User: The target is a YCII-related domain-containing protein from Micrococcales: MALFAVQYTYTDDADLVATFRPEHREFLSALHAEGTLLLSGPLGGTPGGLLVLTAESDAAALAALDADPFLRESVIVDRVAREWTVVIGEVPGA

The starting design is a 92-residue minibinder: SKREAYQIVREYKKENPELSAMVKALAEYDPELLKEFYRTAGKLGKEDVKEMLEEQLELAKKFKEGMSEEEAYEKFKEILEKYKKKAEEENQ

Co-folded model of the target and the binder:
């Protein structure tokens, strides 16, 4: 198990994002409650999000997120998972 | 597909500012309206999505000209109901 940073890029259709945000939050809240998702929040600039999770690999990190309503509804136009190592500070629950 | 339908919606709103303005105003009036709209669009073929958007664009022009939010909302819902029925008939 390692930490992974997953970056979402969203559609620039803010109405589509807002429409499905409640379902997206519900999904992420459930994933957080079971301990897989540690942190999640929007990125500034280009519409997107940053998620921090535990997984066996970058492929496993993405697979854990495959049920995200934002993926189903094409709110997410791109996503990238990269292993992330904490050097300074700590991530709660990690 | 749903992705293709949403791309058409995005492009229409980008190219037609009056449509974007109406959609924003009506979403503040009834937050559930946009979910209904996107679910309807996502069930339609490409030509039907374009037809629905053209009717909504004509409505948006009247809204810009001074139609009340209440009247625009009622007419927007009428358009949605028309295309919901069309989607149901096509998906049987």
């Amino acid at each position: 198990m390692a930490l992974f940073a997953v970056q979402y890029t969203y559609t620039d259709d803010a109405d589509l994002v807002a429409t499905f945000r409640p379902e997206h939050r519900e999904f992420l809240s459930a994933l957080h409650a079971e301990g897989t998702l540690l942190l999640s929040g929007p990125l500034g600039g280009t519409p997107g999000g940053l998620l921090v999770l535990t997984a066996e690999s970058d492929a496993a990190a993405l697979a854990a997120l495959d049920a995200d309503p934002f993926l189903r509804e094409s709110v997410i136009v791109d996503r990238v998972a990269r292993e992330w190592t904490v050097v300074i500070g700590e991530v709660p629950g990690a | 597909s749903k992705r293709e339908a949403y791309q058409i919606v995005r492009e229409y709103k980008k190219e037609n500012p009056e449509l974007s303005a109406m959609v924003k105003a009506l979403a503040e009036y009834d937050p559930e309206l946009l979910k209904e709209f996107y679910r309807t669009a996502g069930k339609l073929g490409k030509e039907d999505v374009k037809e629905m958007l053209e009717e909504q664009l004509e409505l948006a022009k009247k809204f810009k000209e001074g139609m009340s939010e209440e009247e625009a909302y009622e007419k927007f819902k009428e358009i949605l109901e028309k295309y919901k029925k069309k989607a149901e008939e096509e998906n049987q």

How does it sit?

Advisor: Mainly on its first and third helices. From the first, Lys2 and Tyr6 meet target Glu73, while Arg10 and Lys13 pair with target Asp12, Asp13 and Asp15. From the third, Tyr38 lies against a target helix, and Lys35 and Arg39 pair with target Glu23. All structures and outcomes here are computed by a prediction model, not measured in an assay.

User: What does K35M do?

Advisor: It ranks about level with the start, which remains the template, the best design so far. Methionine gives up the salt bridge to target Glu23 but still packs against target Thr19, so that charge pair seems dispensable.

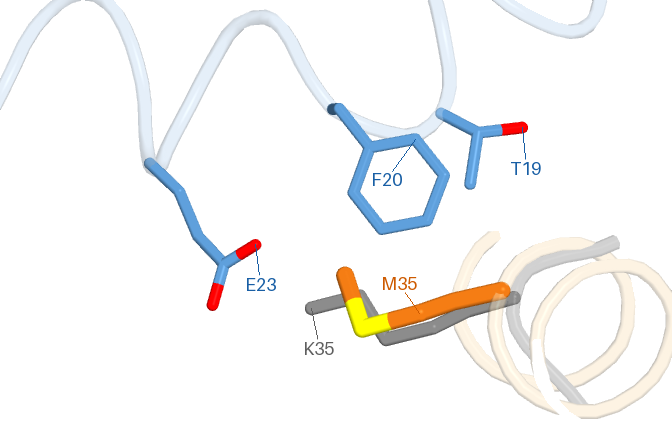
K35M beside target Thr19, Phe20 and Glu23, with the old side chain gray, the new orange and target residues blue. These views use one predicted model apiece and draw its polar contacts as dashes; the text counts only contacts that most of the models share.

User: And K13Q with V23Q?

Advisor: This variant ranks lower and has no reliable pose. Neutral glutamine cannot replace Lys13's salt bridges to target Asp13 and Asp15. That is the likelier cause, since binder Val23 only grazed target Asp15.

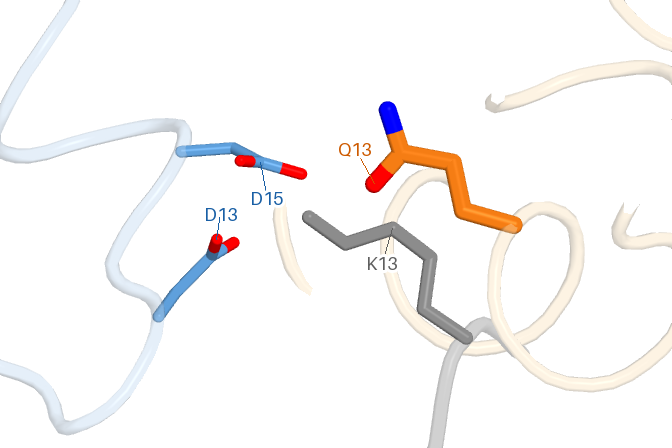
K13Q with target Asp13 and Asp15.

User: What about R3Q and Y38I?

Advisor: By the model, the pair is far less likely to bind, and its placement is uncertain. Arg3 rested on target Ser74. Tyr38 hydrogen-bonded to target Asp13 and covered Asp15, Leu16, Thr19 and Phe20, a span that short, branched isoleucine probably cannot match.

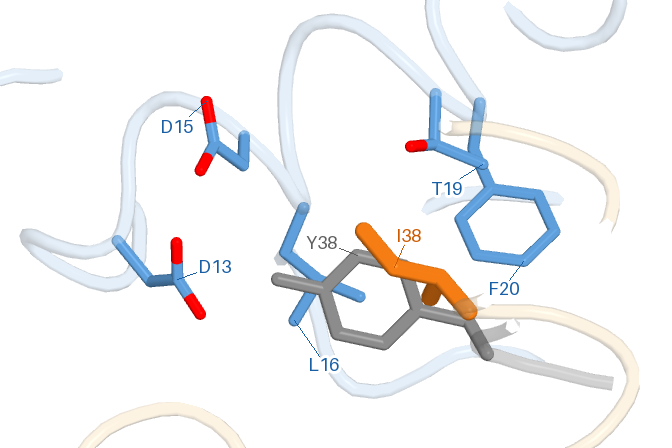
Y38I with target Asp13, Asp15, Leu16, Thr19 and Phe20.

User: V23A, L34V and Y38F?

Advisor: They rank far lower, without a dependable pose. Phenylalanine keeps the ring but lacks the hydroxyl for bonding to target Asp13. Binder positions 23 and 34 also shrink beside target Asp15, so the hydroxyl is only one suspect.

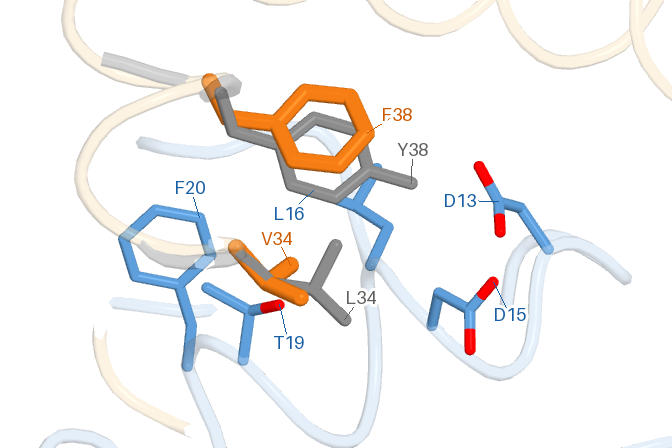
Y38F and L34V laid onto the earlier pose, near target Asp13, Asp15 and Leu16.

User: How does R10N fare?

Advisor: It ranks higher and becomes the template. Arginine formed a salt bridge with target Asp12; asparagine hydrogen-bonds to it and packs against target Asp13, suggesting that a short polar group fits this loop better. Elsewhere, Lys35 gains target Phe20 and Arg39 gains target Glu73, while Arg3 and Leu34 loosen their contacts.

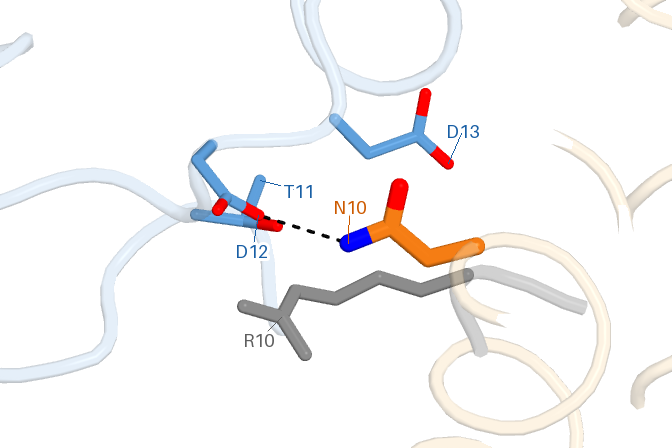
R10N with target Thr11, Asp12 and Asp13.

User: Next, K2R, Y6L and Y38K?

Advisor: The ranking falls steeply, and no pose is trustworthy. Arginine preserves position 2's charge, but leucine cannot make Tyr6's hydrogen bond to target Glu73. Lysine at 38 puts a charge where a ring covered target Leu16 and Phe20, plausibly a poor exchange.

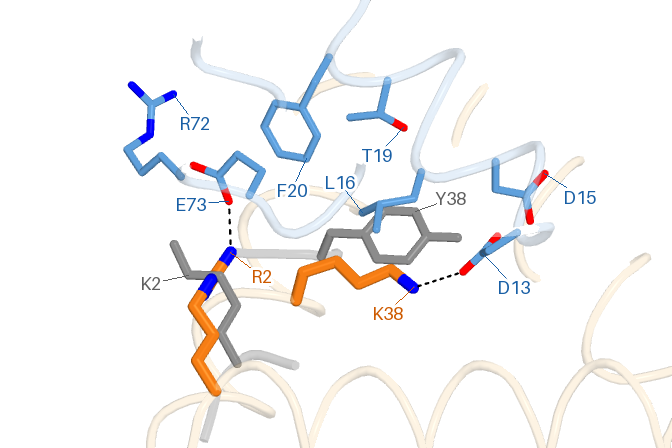
Y38K and K2R with target Leu16, Phe20, Arg72 and Glu73.

User: K2E, N10G and K13D?

Advisor: Binding is far less likely, by the model, which cannot place this variant. Lysines that paired with target Glu73, Asp13 and Asp15 become acids, which should repel those residues. Glycine also removes the side chain that bonded to target Asp12.

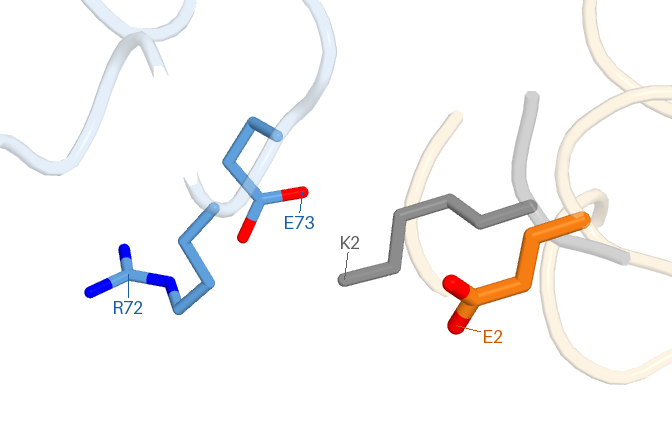
K2E laid onto the earlier pose, beside target Arg72 and Glu73.

User: What happens with R3Q, Y38M and R39N?

Advisor: That combination ranks far below the template, with its pose unresolved. Arg3 made only glancing contacts, but Arg39 paired with target Glu23 and Glu73. Methionine offers neither Tyr38's flat ring nor its hydroxyl. The costs cannot be separated.

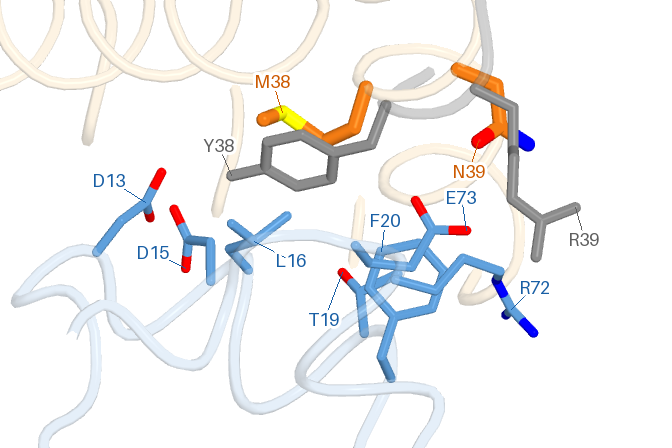
Y38M and R39N with target Asp13, Phe20, Arg72 and Glu73.

User: N10F with K13Q?

Advisor: A much lower rank follows, and no clear pose. Phenylalanine cannot make Asn10's hydrogen bond to target Asp12, and glutamine removes the charge facing target Asp13 and Asp15. The acidic patch probably loses two partners at once.

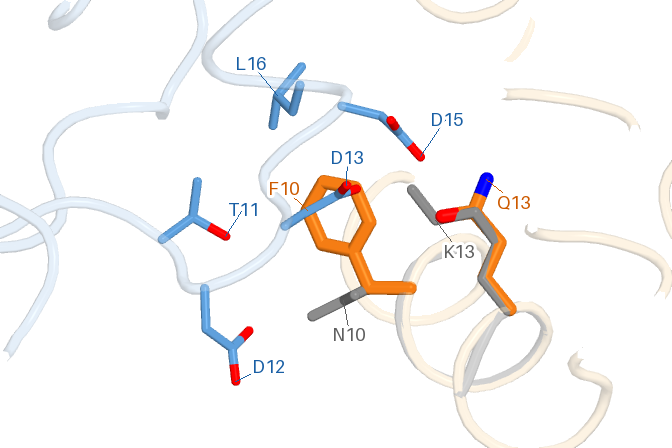
N10F and K13Q laid onto the earlier pose, near target Asp12, Asp13 and Asp15.

User: R3T and K13P?

Advisor: These rank far lower, with no settled placement. Arg3 merely brushed target Ser74, Ile76 and Val77, so suspicion falls on proline, which removes Lys13's salt bridges and may distort the binder's first helix.

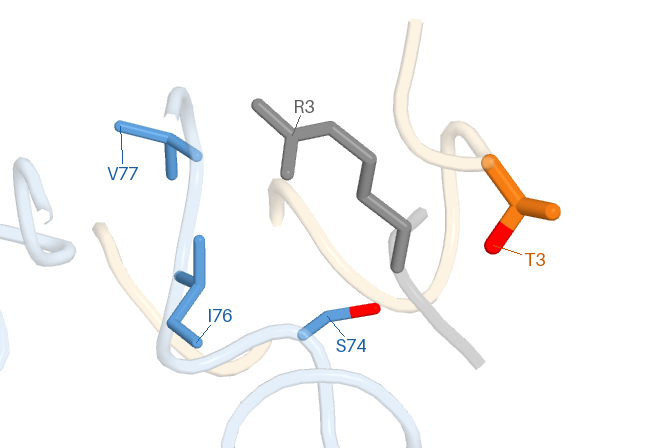
R3T laid onto the earlier pose, beside target Ser74, Ile76 and Val77.

User: How about K2E, K13R and L34Y?

Advisor: The model finds this variant much less likely to bind and gives no firm pose. Glutamate would face target Glu73 with a like charge, arginine reshapes position 13, and tyrosine adds bulk where Leu34 skimmed target Asp15 and Thr19. Any could contribute.

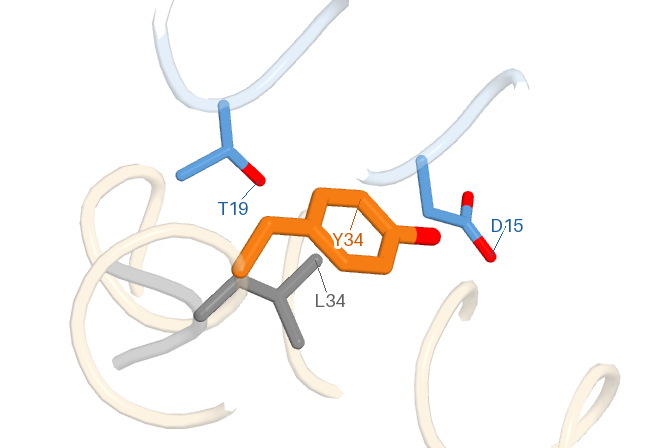
L34Y laid onto the earlier pose, beside target Asp15 and Thr19.

User: And N10R with K13R?

Advisor: Together they rank far lower, leaving the pose uncertain. Both offer positive charge to the target aspartates that Asn10 and Lys13 contacted, so charge alone seems insufficient. Two bulky guanidinium groups may fit poorly here.

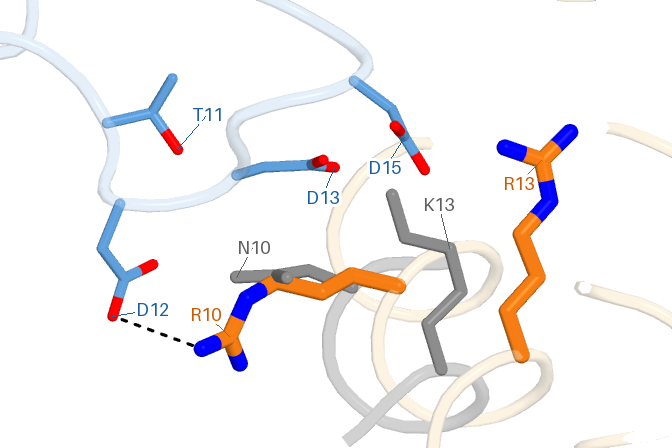
N10R and K13R with target Asp12, Asp13 and Asp15.

User: N10Q and K14G?

Advisor: This pair drops far down the ranking and lacks a credible pose. Both original residues held target Asp12. Glutamine lengthens the amide's reach, while glycine removes Lys14's salt bridge and may weaken the helix.

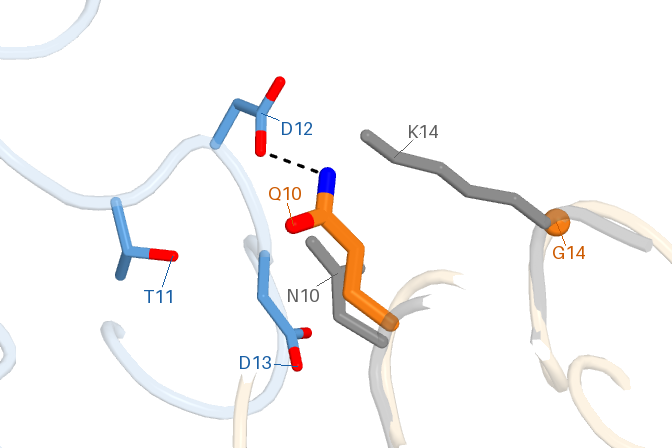
N10Q and K14G with target Thr11, Asp12 and Asp13.

User: What of K2L, N10R and L34I?

Advisor: The variant ranks lower. Leucine still packs against target Glu73 but loses the salt bridge, and Ile34 just grazes target Thr19. Arg10 trades the hydrogen bond to target Asp12 for a salt bridge, reversing an earlier gain, which probably contributes.

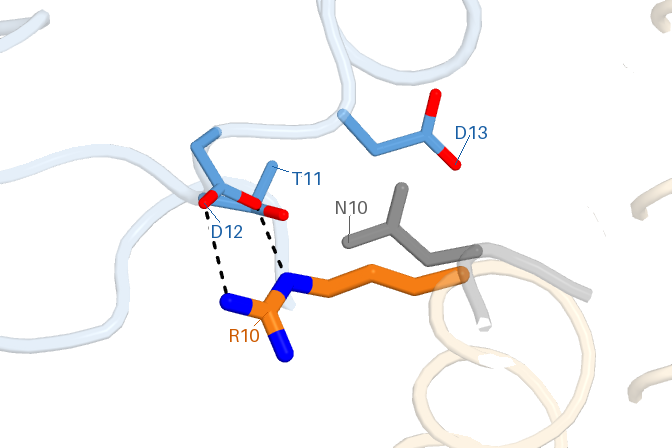
N10R with target Thr11, Asp12 and Asp13.

User: K2R, R3P and Y6S?

Advisor: The rank is essentially unchanged, so the template stays. All three new residues make only faint contacts around target Ser74, and their positions no longer bond to target Glu73. Binder Lys24 gains a salt bridge to target Asp15, which may compensate.

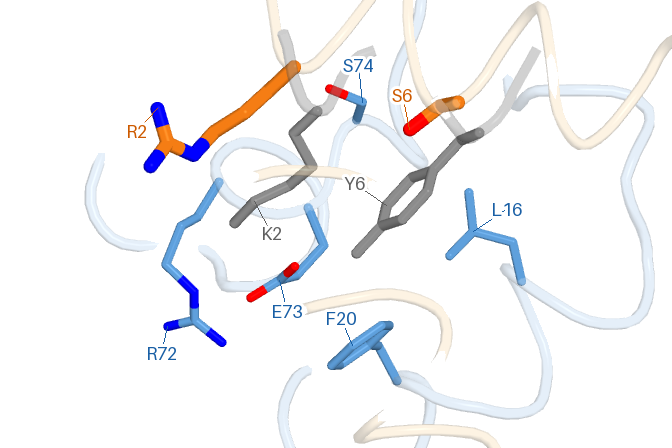
Y6S and K2R with target Leu16, Glu73 and Ser74.

User: K2R, Y6R and K35M?

Advisor: This variant is more likely to bind, by the model, and all three substitutions enter the template. Arg2 keeps the salt bridge to target Glu73 and adds a hydrogen bond to target Arg72's backbone. Arg6 packs against target Leu16 as tyrosine did, and engages both the charge and backbone of Glu73. Met35 keeps contact with target Thr19 and Phe20. Since K35M alone made little difference earlier, the arginines plausibly supply the gain.

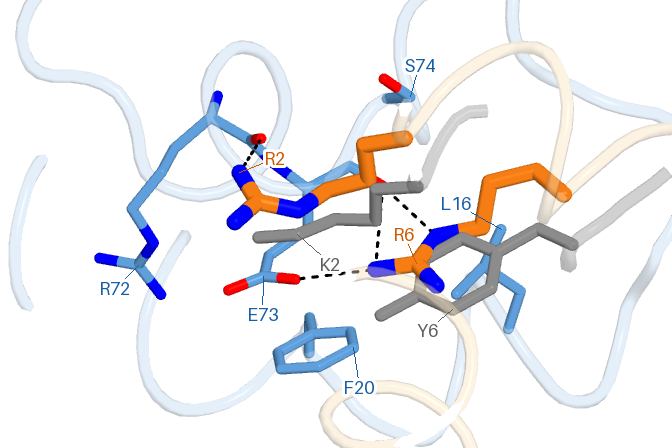
Y6R and K2R with target Leu16, Arg72 and Glu73.

User: M35L, Y38F and K85E?

Advisor: They rank much lower, with no convincing pose. Leucine changes the shape resting on target Thr19 and Phe20, and Lys85 had no steady target contact. Phenylalanine cannot make Tyr38's hydrogen bonds to target Asp13 and the Leu16 backbone, again implicating the hydroxyl without isolating it.

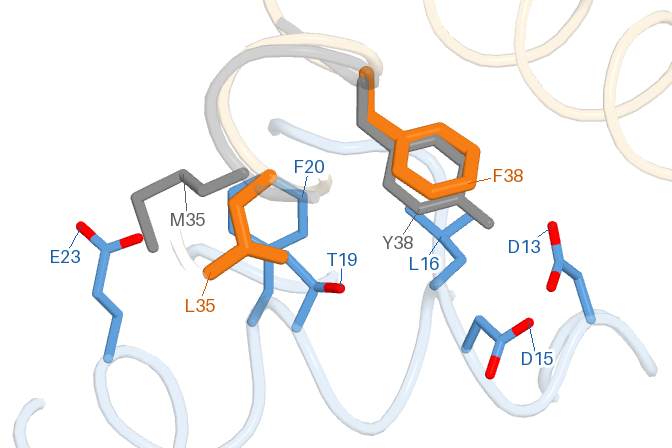
Y38F and M35L laid onto the earlier pose, near target Asp13, Leu16, Thr19 and Phe20.

User: S20N and R39Q?

Advisor: The pair ranks higher and is carried forward. Binder Asn20 lightly touches target Asp15, where serine had no steady contact. Gln39 still packs against target Phe20, giving up salt bridges to target Glu23 and Glu73 but also a like charge near target Arg72. Relieving that repulsion may help, though neither substitution appears alone.

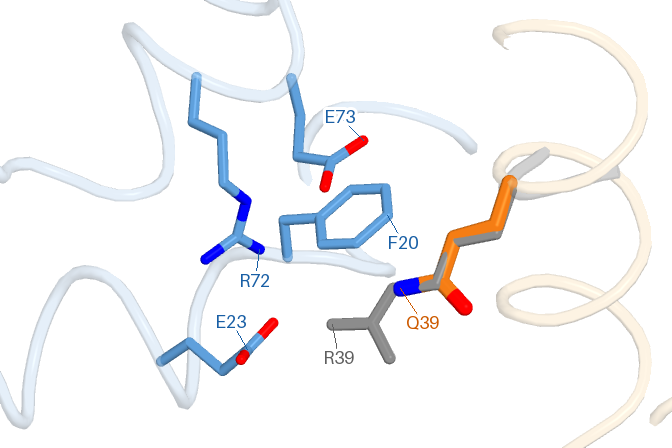
R39Q with target Phe20, Glu23, Arg72 and Glu73.

User: Which design is best overall?

Advisor: That last variant, carrying K2R, Y6R, R10N, S20N, K35M and R39Q. It ranks far above the start, with a confidently predicted interface: SRREARQIVNEYKKENPELNAMVKALAEYDPELLMEFYQTAGKLGKEDVKEMLEEQLELAKKFKEGMSEEEAYEKFKEILEKYKKKAEEENQ

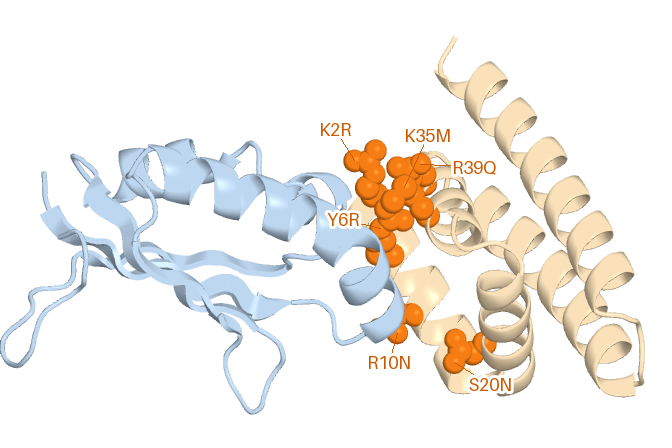
The final complex, target pale blue and binder pale orange, with side chains that differ from the start as orange spheres.

User: What does this target want from a binder?

Advisor: The predictions favor tyrosine at 38, covering the target helix from Asp15 to Phe20 and hydrogen-bonding to Asp13, and lysine at 13, pairing with target Asp13 and Asp15. Every variant replacing either ranks lower, though always with other substitutions present.

Around them, the model prefers a short amide at 10 for target Asp12, with Lys14 and Lys24 also pairing with the target's aspartates. Arginines at 2 and 6 suit target Glu73 and the nearby backbone, while uncharged Met35 and Gln39 can pack against target Phe20.

The predictions argue against acids facing the target's acidic residues, bulk at 10, and glycine or proline in the middle of the first helix. Extra salt bridges are no guarantee: fit appears to matter as much as charge.